# Shaping a minibinder for a FeoA-like protein

The target is a bacterial ferrous iron transporter FeoA-like domain-containing protein.

Target sequence: MPLSVVQAGRRVRVVAVDAGHGLEGRLAALGLAPGEEIEVLRNGLDGPFLVAVKGSRLALGRGMAQKIRVA

Starting binder sequence: PLGEIQRGELTLDDGVVFRFRYRVDPRPGSTSYQALAAYRDPETGKRVIADLPIPRPSAAVAMIERVIRKMAARDRARAAQ

Computed backbone of the complex, before any changes:
Amino acid sequence: MPLSVVQAGRRVRVVAVDAGHGLEGRLAALGLAPGEEIEVLRNGLDGPFLVAVKGSRLALGRGMAQKIRVA
Amino acid sequence: PLGEIQRGELTLDDGVVFRFRYRVDPRPGSTSYQALAAYRDPETGKRVIADLPIPRPSAAVAMIERVIRKMAARDRARAAQ
């Protein structure tokens, strides 16, 4: 499912990153690579999509969250 | 300037100061940009990285400050429980 639909408080695992335009490598360097477990910290319509990954927090644009598949 | 590391500060209403670093990069194949920012929350010690689309380089600071305010509000609400 797309990361963008995961409610805050859920832990999910990245299955695929389909960002295009070379952004997949950039996101993998930030910890968003297949196999990585992440926790959704914030999924509100009024701001960026927030996750916890590898002990850090990552804020993404919501369009990017739609292109990240999780399970 | 694009590609250069820049610095900023945000002081919240209660006087807590967030210092951040950022870089604005062009998005390949687009007329828009990405703001890549990092800061450490001085109250929680947690590192935050933001990788955000922006319509123009001058929008980077406002967008980064929005992230800082939302994350700080979340953390403060949880600490009050």

All structures and binding effects here are computed, and would need experiments to confirm them.

## The binder's fourth strand and helix

The first trial changes binder Pro53 to Val, in the fourth strand. The starting design has no reliable placement on the target, so the proline has no assignable contacts. The variant scores below the start and is also unplaced, leaving no structural explanation.

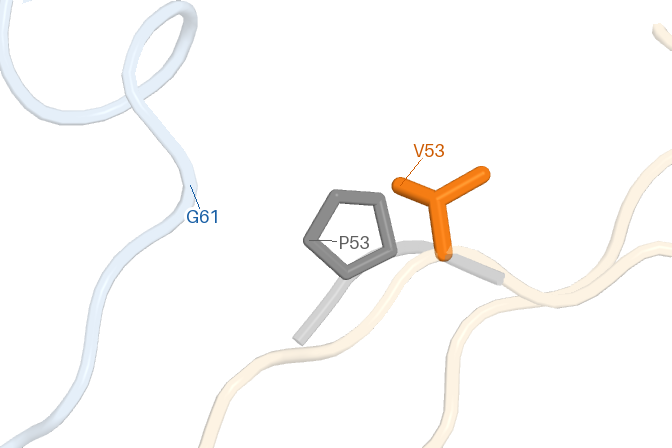
Pro53 to Val near target Gly61, with the old side chain gray, the new one orange and target residues blue. Dashes in these pictures mark polar contacts in a single prediction; some don't hold up in repeat predictions, and the text doesn't count them.

Next comes Met71 to Tyr in the binder's helix, where the old contacts are equally uncertain. Predicted affinity is lower. No dependable complex emerges to show why, and the start remains the current lead.

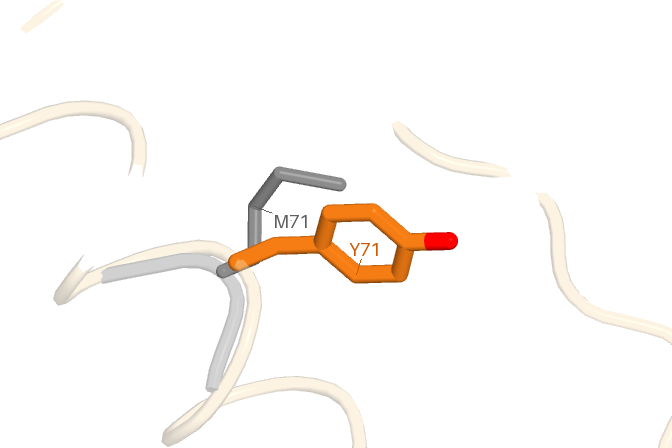
Met71 to Tyr, with the old binder overlaid on the new pose and no target residue within drawing range.

Binder Lys46 to Arg keeps a positive charge on the fourth strand, at another position without established partners. The replacement is predicted to be damaging, though the binding mode is still too uncertain to suggest a cause.

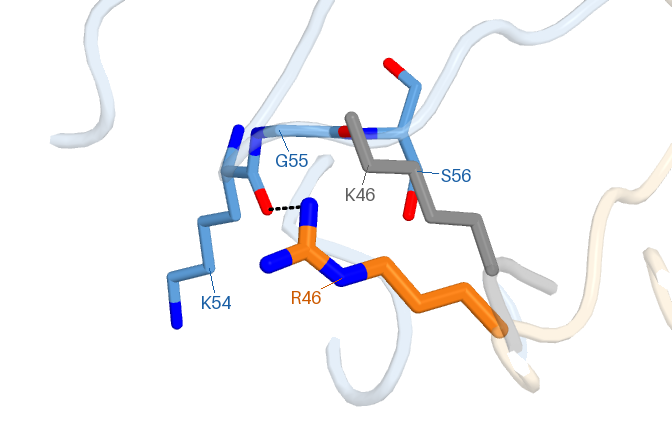
Lys46 to Arg, overlaid in the variant's pose near target Lys54, Gly55 and Ser56.

On the same strand, Ile49 to Phe replaces another residue with unknown contacts. The modelled interface improves greatly, and this variant becomes the current lead. In a now well-defined complex, Phe49 rests against target Leu30 and Ser56, and its backbone hydrogen-bonds to those of target Arg57 and Ala59. Isoleucine has the same backbone groups, so the larger ring probably supplies packing that holds the paired strands in register.

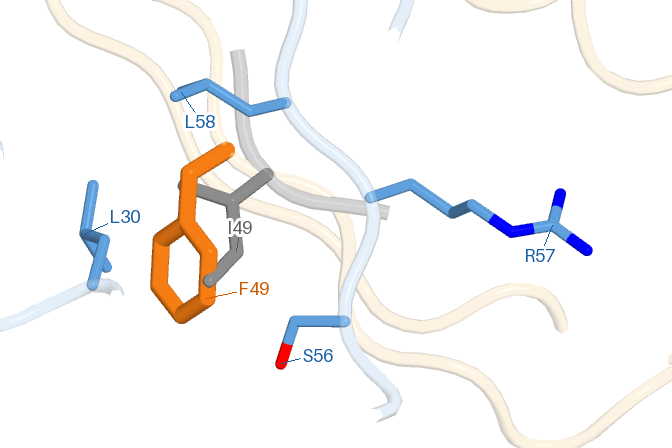
Ile49 to Phe among target Leu30, Ser56, Arg57 and Leu58.

## The helix across target Pro48, Arg57 and Arg42

Binder Val67 to Trp enlarges a side chain that sits against target Pro48 and Ala59. Predicted affinity is much lower than the current lead's. The binder loses its defined placement, plausibly because the indole cannot fit a space suited to valine.

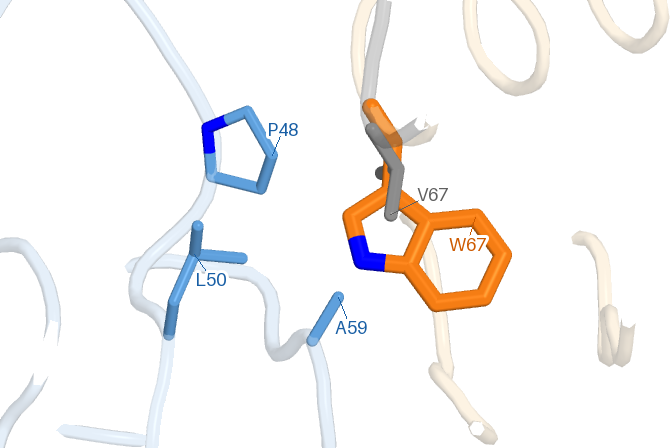
Val67 to Trp, overlaid on the earlier pose beside target Pro48, Leu50 and Ala59.

Binder Asp75 to Asn neutralizes a residue that forms a salt bridge with target Arg57. The modelled interface deteriorates sharply, and no reliable complex remains. Since the two side chains are similar in size, the charge appears to be what matters.

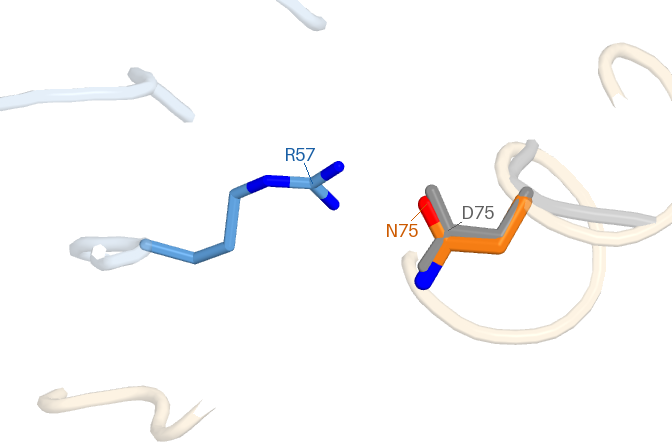
Asp75 to Asn, overlaid on the earlier pose beside target Arg57.

Binder Lys70 to Leu removes a lysine that pairs with target Asp46 but also lies against the like-charged target Arg42. The modelled interaction gets stronger, and Leu70 joins Phe49 in the current lead. The leucine contacts target Arg42 and Pro48. Binder Leu52 now also reaches that proline, while binder Arg66 takes over the Asp46 salt bridge, itself approaching Arg42. Nonpolar packing and less repulsion at position 70 probably both contribute.

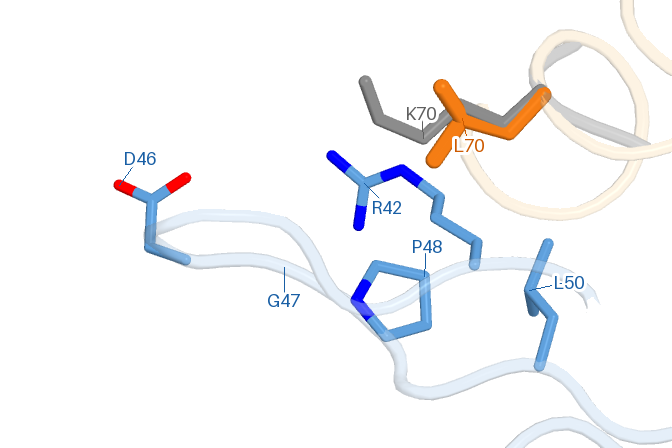
Lys70 to Leu with target Arg42, Asp46, Pro48 and Leu50.

Binder Arg66 to Trp replaces that arginine, which touches target Pro48 besides pairing with Asp46 near Arg42. The variant scores about level with the current lead and is not kept. The ring lies along the target loop from Asp46 to Pro48, where packing and reduced repulsion may offset the lost salt bridge.

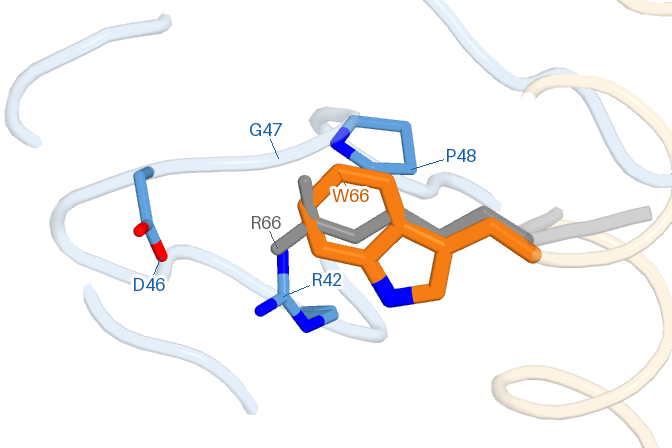
Arg66 to Trp with target Arg42, Asp46, Gly47 and Pro48.

Binder Leu70 to Ile shifts the branch point of the side chain touching target Arg42 and Pro48. Predicted affinity is essentially unchanged, so leucine stays. Isoleucine meets the same partners, suggesting that either aliphatic shape serves here.

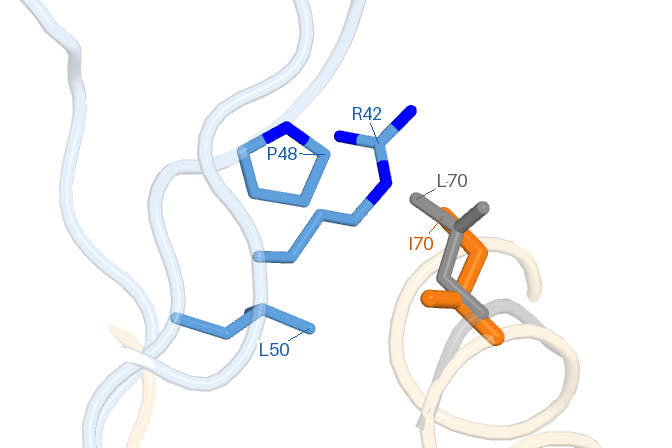
Leu70 to Ile with target Arg42, Pro48 and Leu50.

## The paired strands and the neighbouring helix face

Binder Val48 to Trp adds bulk to a strand residue that leans on target Arg57. The variant scores far below the current lead. Tryptophan reaches target Leu41 and Leu58 as well as Arg57, but binder Met71 loses its contact with that arginine. The ring may gain its extra contacts by disturbing how the helix sits.

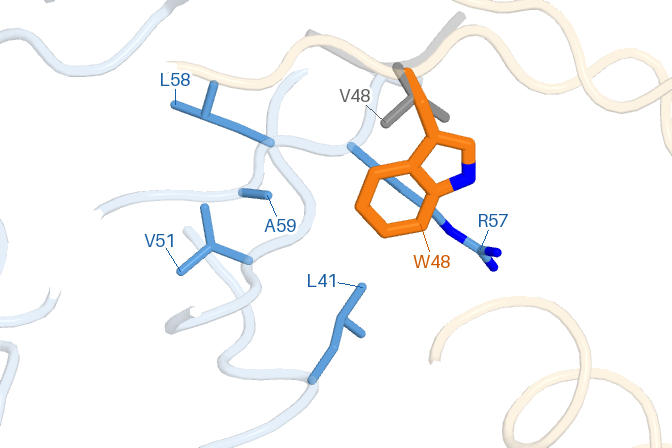
Val48 to Trp among target Leu41, Val51, Arg57, Leu58 and Ala59.

Binder Leu70 to Glu puts an acid where leucine touches target Arg42 and Pro48. The modelled interaction gets weaker. Glutamate forms a salt bridge with Arg42 but gives up Pro48. Elsewhere, binder Phe49 leaves target Ser56, and binder Arg23 approaches the like-charged target Arg26. Covering the proline, as leucine and isoleucine do, seems more valuable than a charge pair.

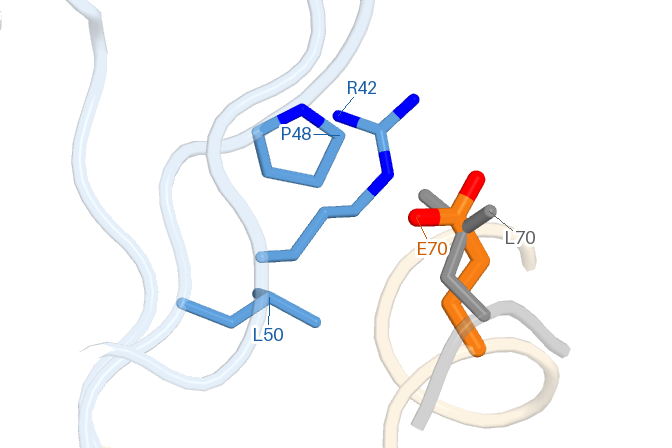
Leu70 to Glu with target Arg42, Pro48 and Leu50.

Binder Arg47 to Thr alters a residue whose backbone hydrogen-bonds to that of target Arg57. The replacement is predicted to be tolerated, without real gain, and is not carried forward. The hydrogen bond persists, which probably explains the indifference to the side chain. Binder Lys46 also moves its charge away from that target arginine, to no evident benefit.

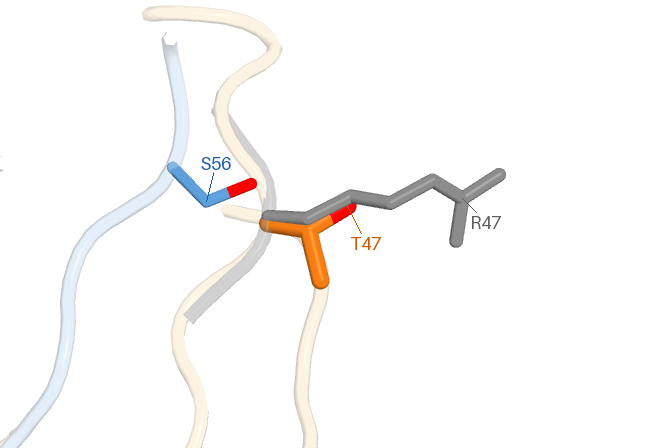
Arg47 to Thr beside target Ser56.

Binder Leu52 to Pro changes a strand residue nestled against target Pro48, Ala59 and Leu60. Predicted affinity is far lower, and the binder can no longer be placed reliably. Proline restricts the backbone and lacks an amide hydrogen, so it likely distorts the strand as well as removing leucine's packing.

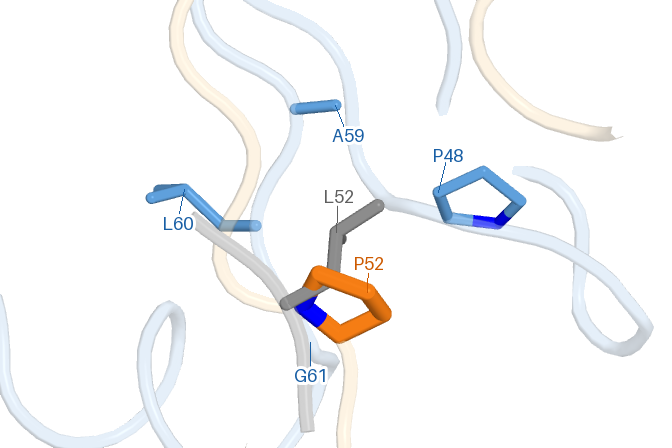
Leu52 to Pro with target Pro48, Ala59, Leu60 and Gly61.

In the binder's helix, Val67 to Leu adds one carbon opposite target Pro48 and Ala59. The modelled interface deteriorates markedly. Leucine keeps only Ala59, binder Arg66 trades its salt bridge with target Asp46 for a hydrogen bond to that residue's backbone, and binder Arg74 loses its hydrogen bond to target Leu41. Together with the tryptophan result, this suggests a tight site where larger side chains displace the helix.

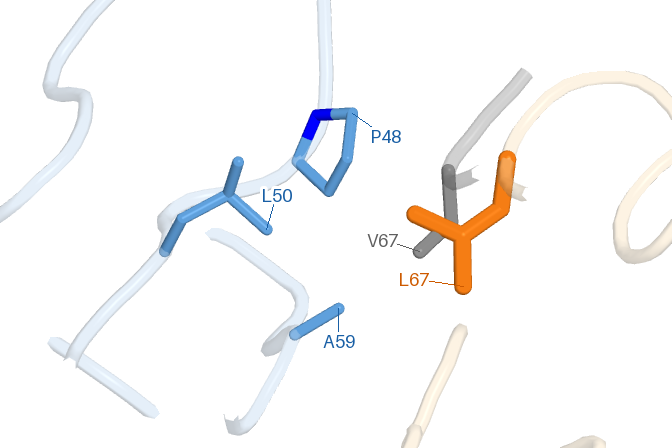
Val67 to Leu with target Pro48, Leu50 and Ala59.

Binder Lys46 to Glu reverses a positive charge lying against target Arg57. The replacement is predicted to be severely damaging, and no dependable complex remains. The contacts do not explain this, since an acid might be expected to suit a neighbouring arginine.

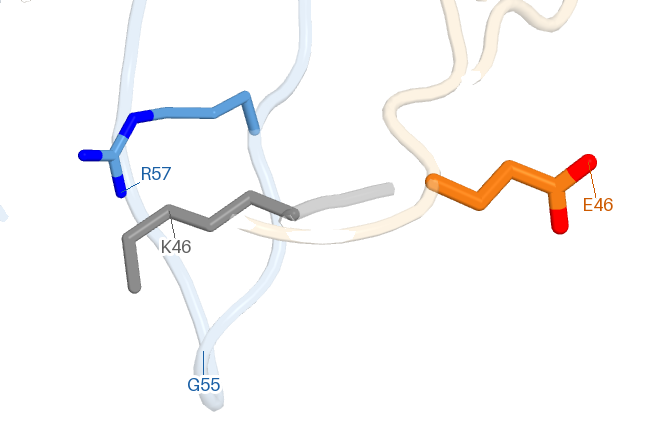
Lys46 to Glu, overlaid on the earlier pose beside target Gly55 and Arg57.

## The helix beside target Leu41

Binder Arg74 to Trp replaces a side chain that touches target Leu41 and hydrogen-bonds to its backbone. The modelled interaction is about as strong as before, and the current lead stands. Tryptophan still contacts Leu41, while binder Phe49 shifts from target Ser56 to Leu58. Nonpolar contact may roughly compensate for the missing hydrogen bond.

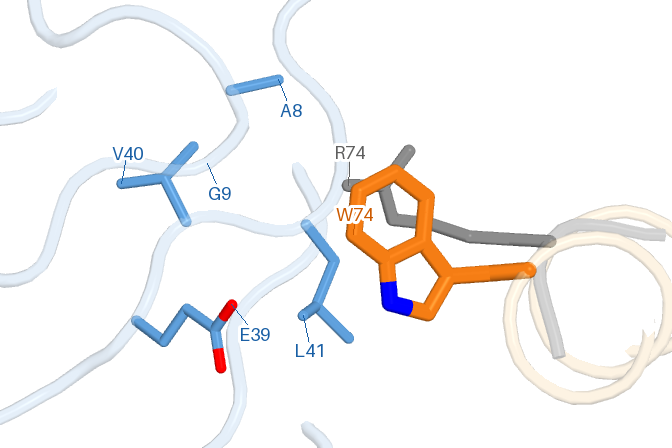
Arg74 to Trp with target Ala8, Gly9, Glu39, Val40 and Leu41.

Binder Arg74 to Ile starts from the same packing and hydrogen bond with target Leu41. Predicted affinity is higher, and Ile74 enters the current lead. Only the packing remains, so a compact nonpolar group may fit there better than flexible arginine or bulky tryptophan, although the contacts alone do not distinguish the two replacements.

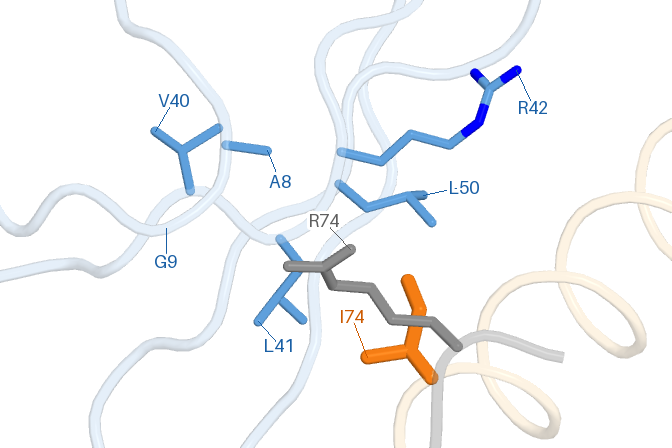
Arg74 to Ile with target Val40, Leu41, Arg42 and Leu50.

## The whole interface

The best design carries Ile49 to Phe, Lys70 to Leu and Arg74 to Ile. It scores far above the start and has a confidently predicted interface.

Final binder sequence: PLGEIQRGELTLDDGVVFRFRYRVDPRPGSTSYQALAAYRDPETGKRVFADLPIPRPSAAVAMIERVIRLMAAIDRARAAQ

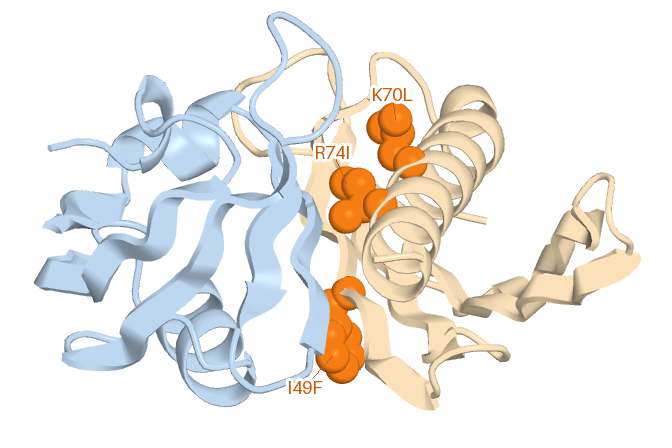
The final complex, with the target pale blue, the binder pale orange and side chains that differ from the start as orange spheres.

The predictions favor a binder strand that pairs with the backbone of target Arg57, Ala59 and Gly61 through binder positions 47, 49 and 51. That strand does best with aromatic Phe49 against target Leu30, Leu52 against target Pro48, Ala59 and Leu60, and small Val48 beside target Arg57.

On the binder's helix, they favor compact Val67, leucine or isoleucine at 70 over target Pro48, Ile74 against target Leu41, and acidic Asp75 facing target Arg57. Salt bridges from binder Asp51 to target Arg26 and binder Arg78 to target Glu39 are modelled too, but untested by replacement. Binder positions 47 and 66 show some latitude.

The changes to avoid in the binder, according to these models, are extra bulk at 48 or 67, proline at 52, a charge at 70, loss of the charge at 75, and glutamate at 46.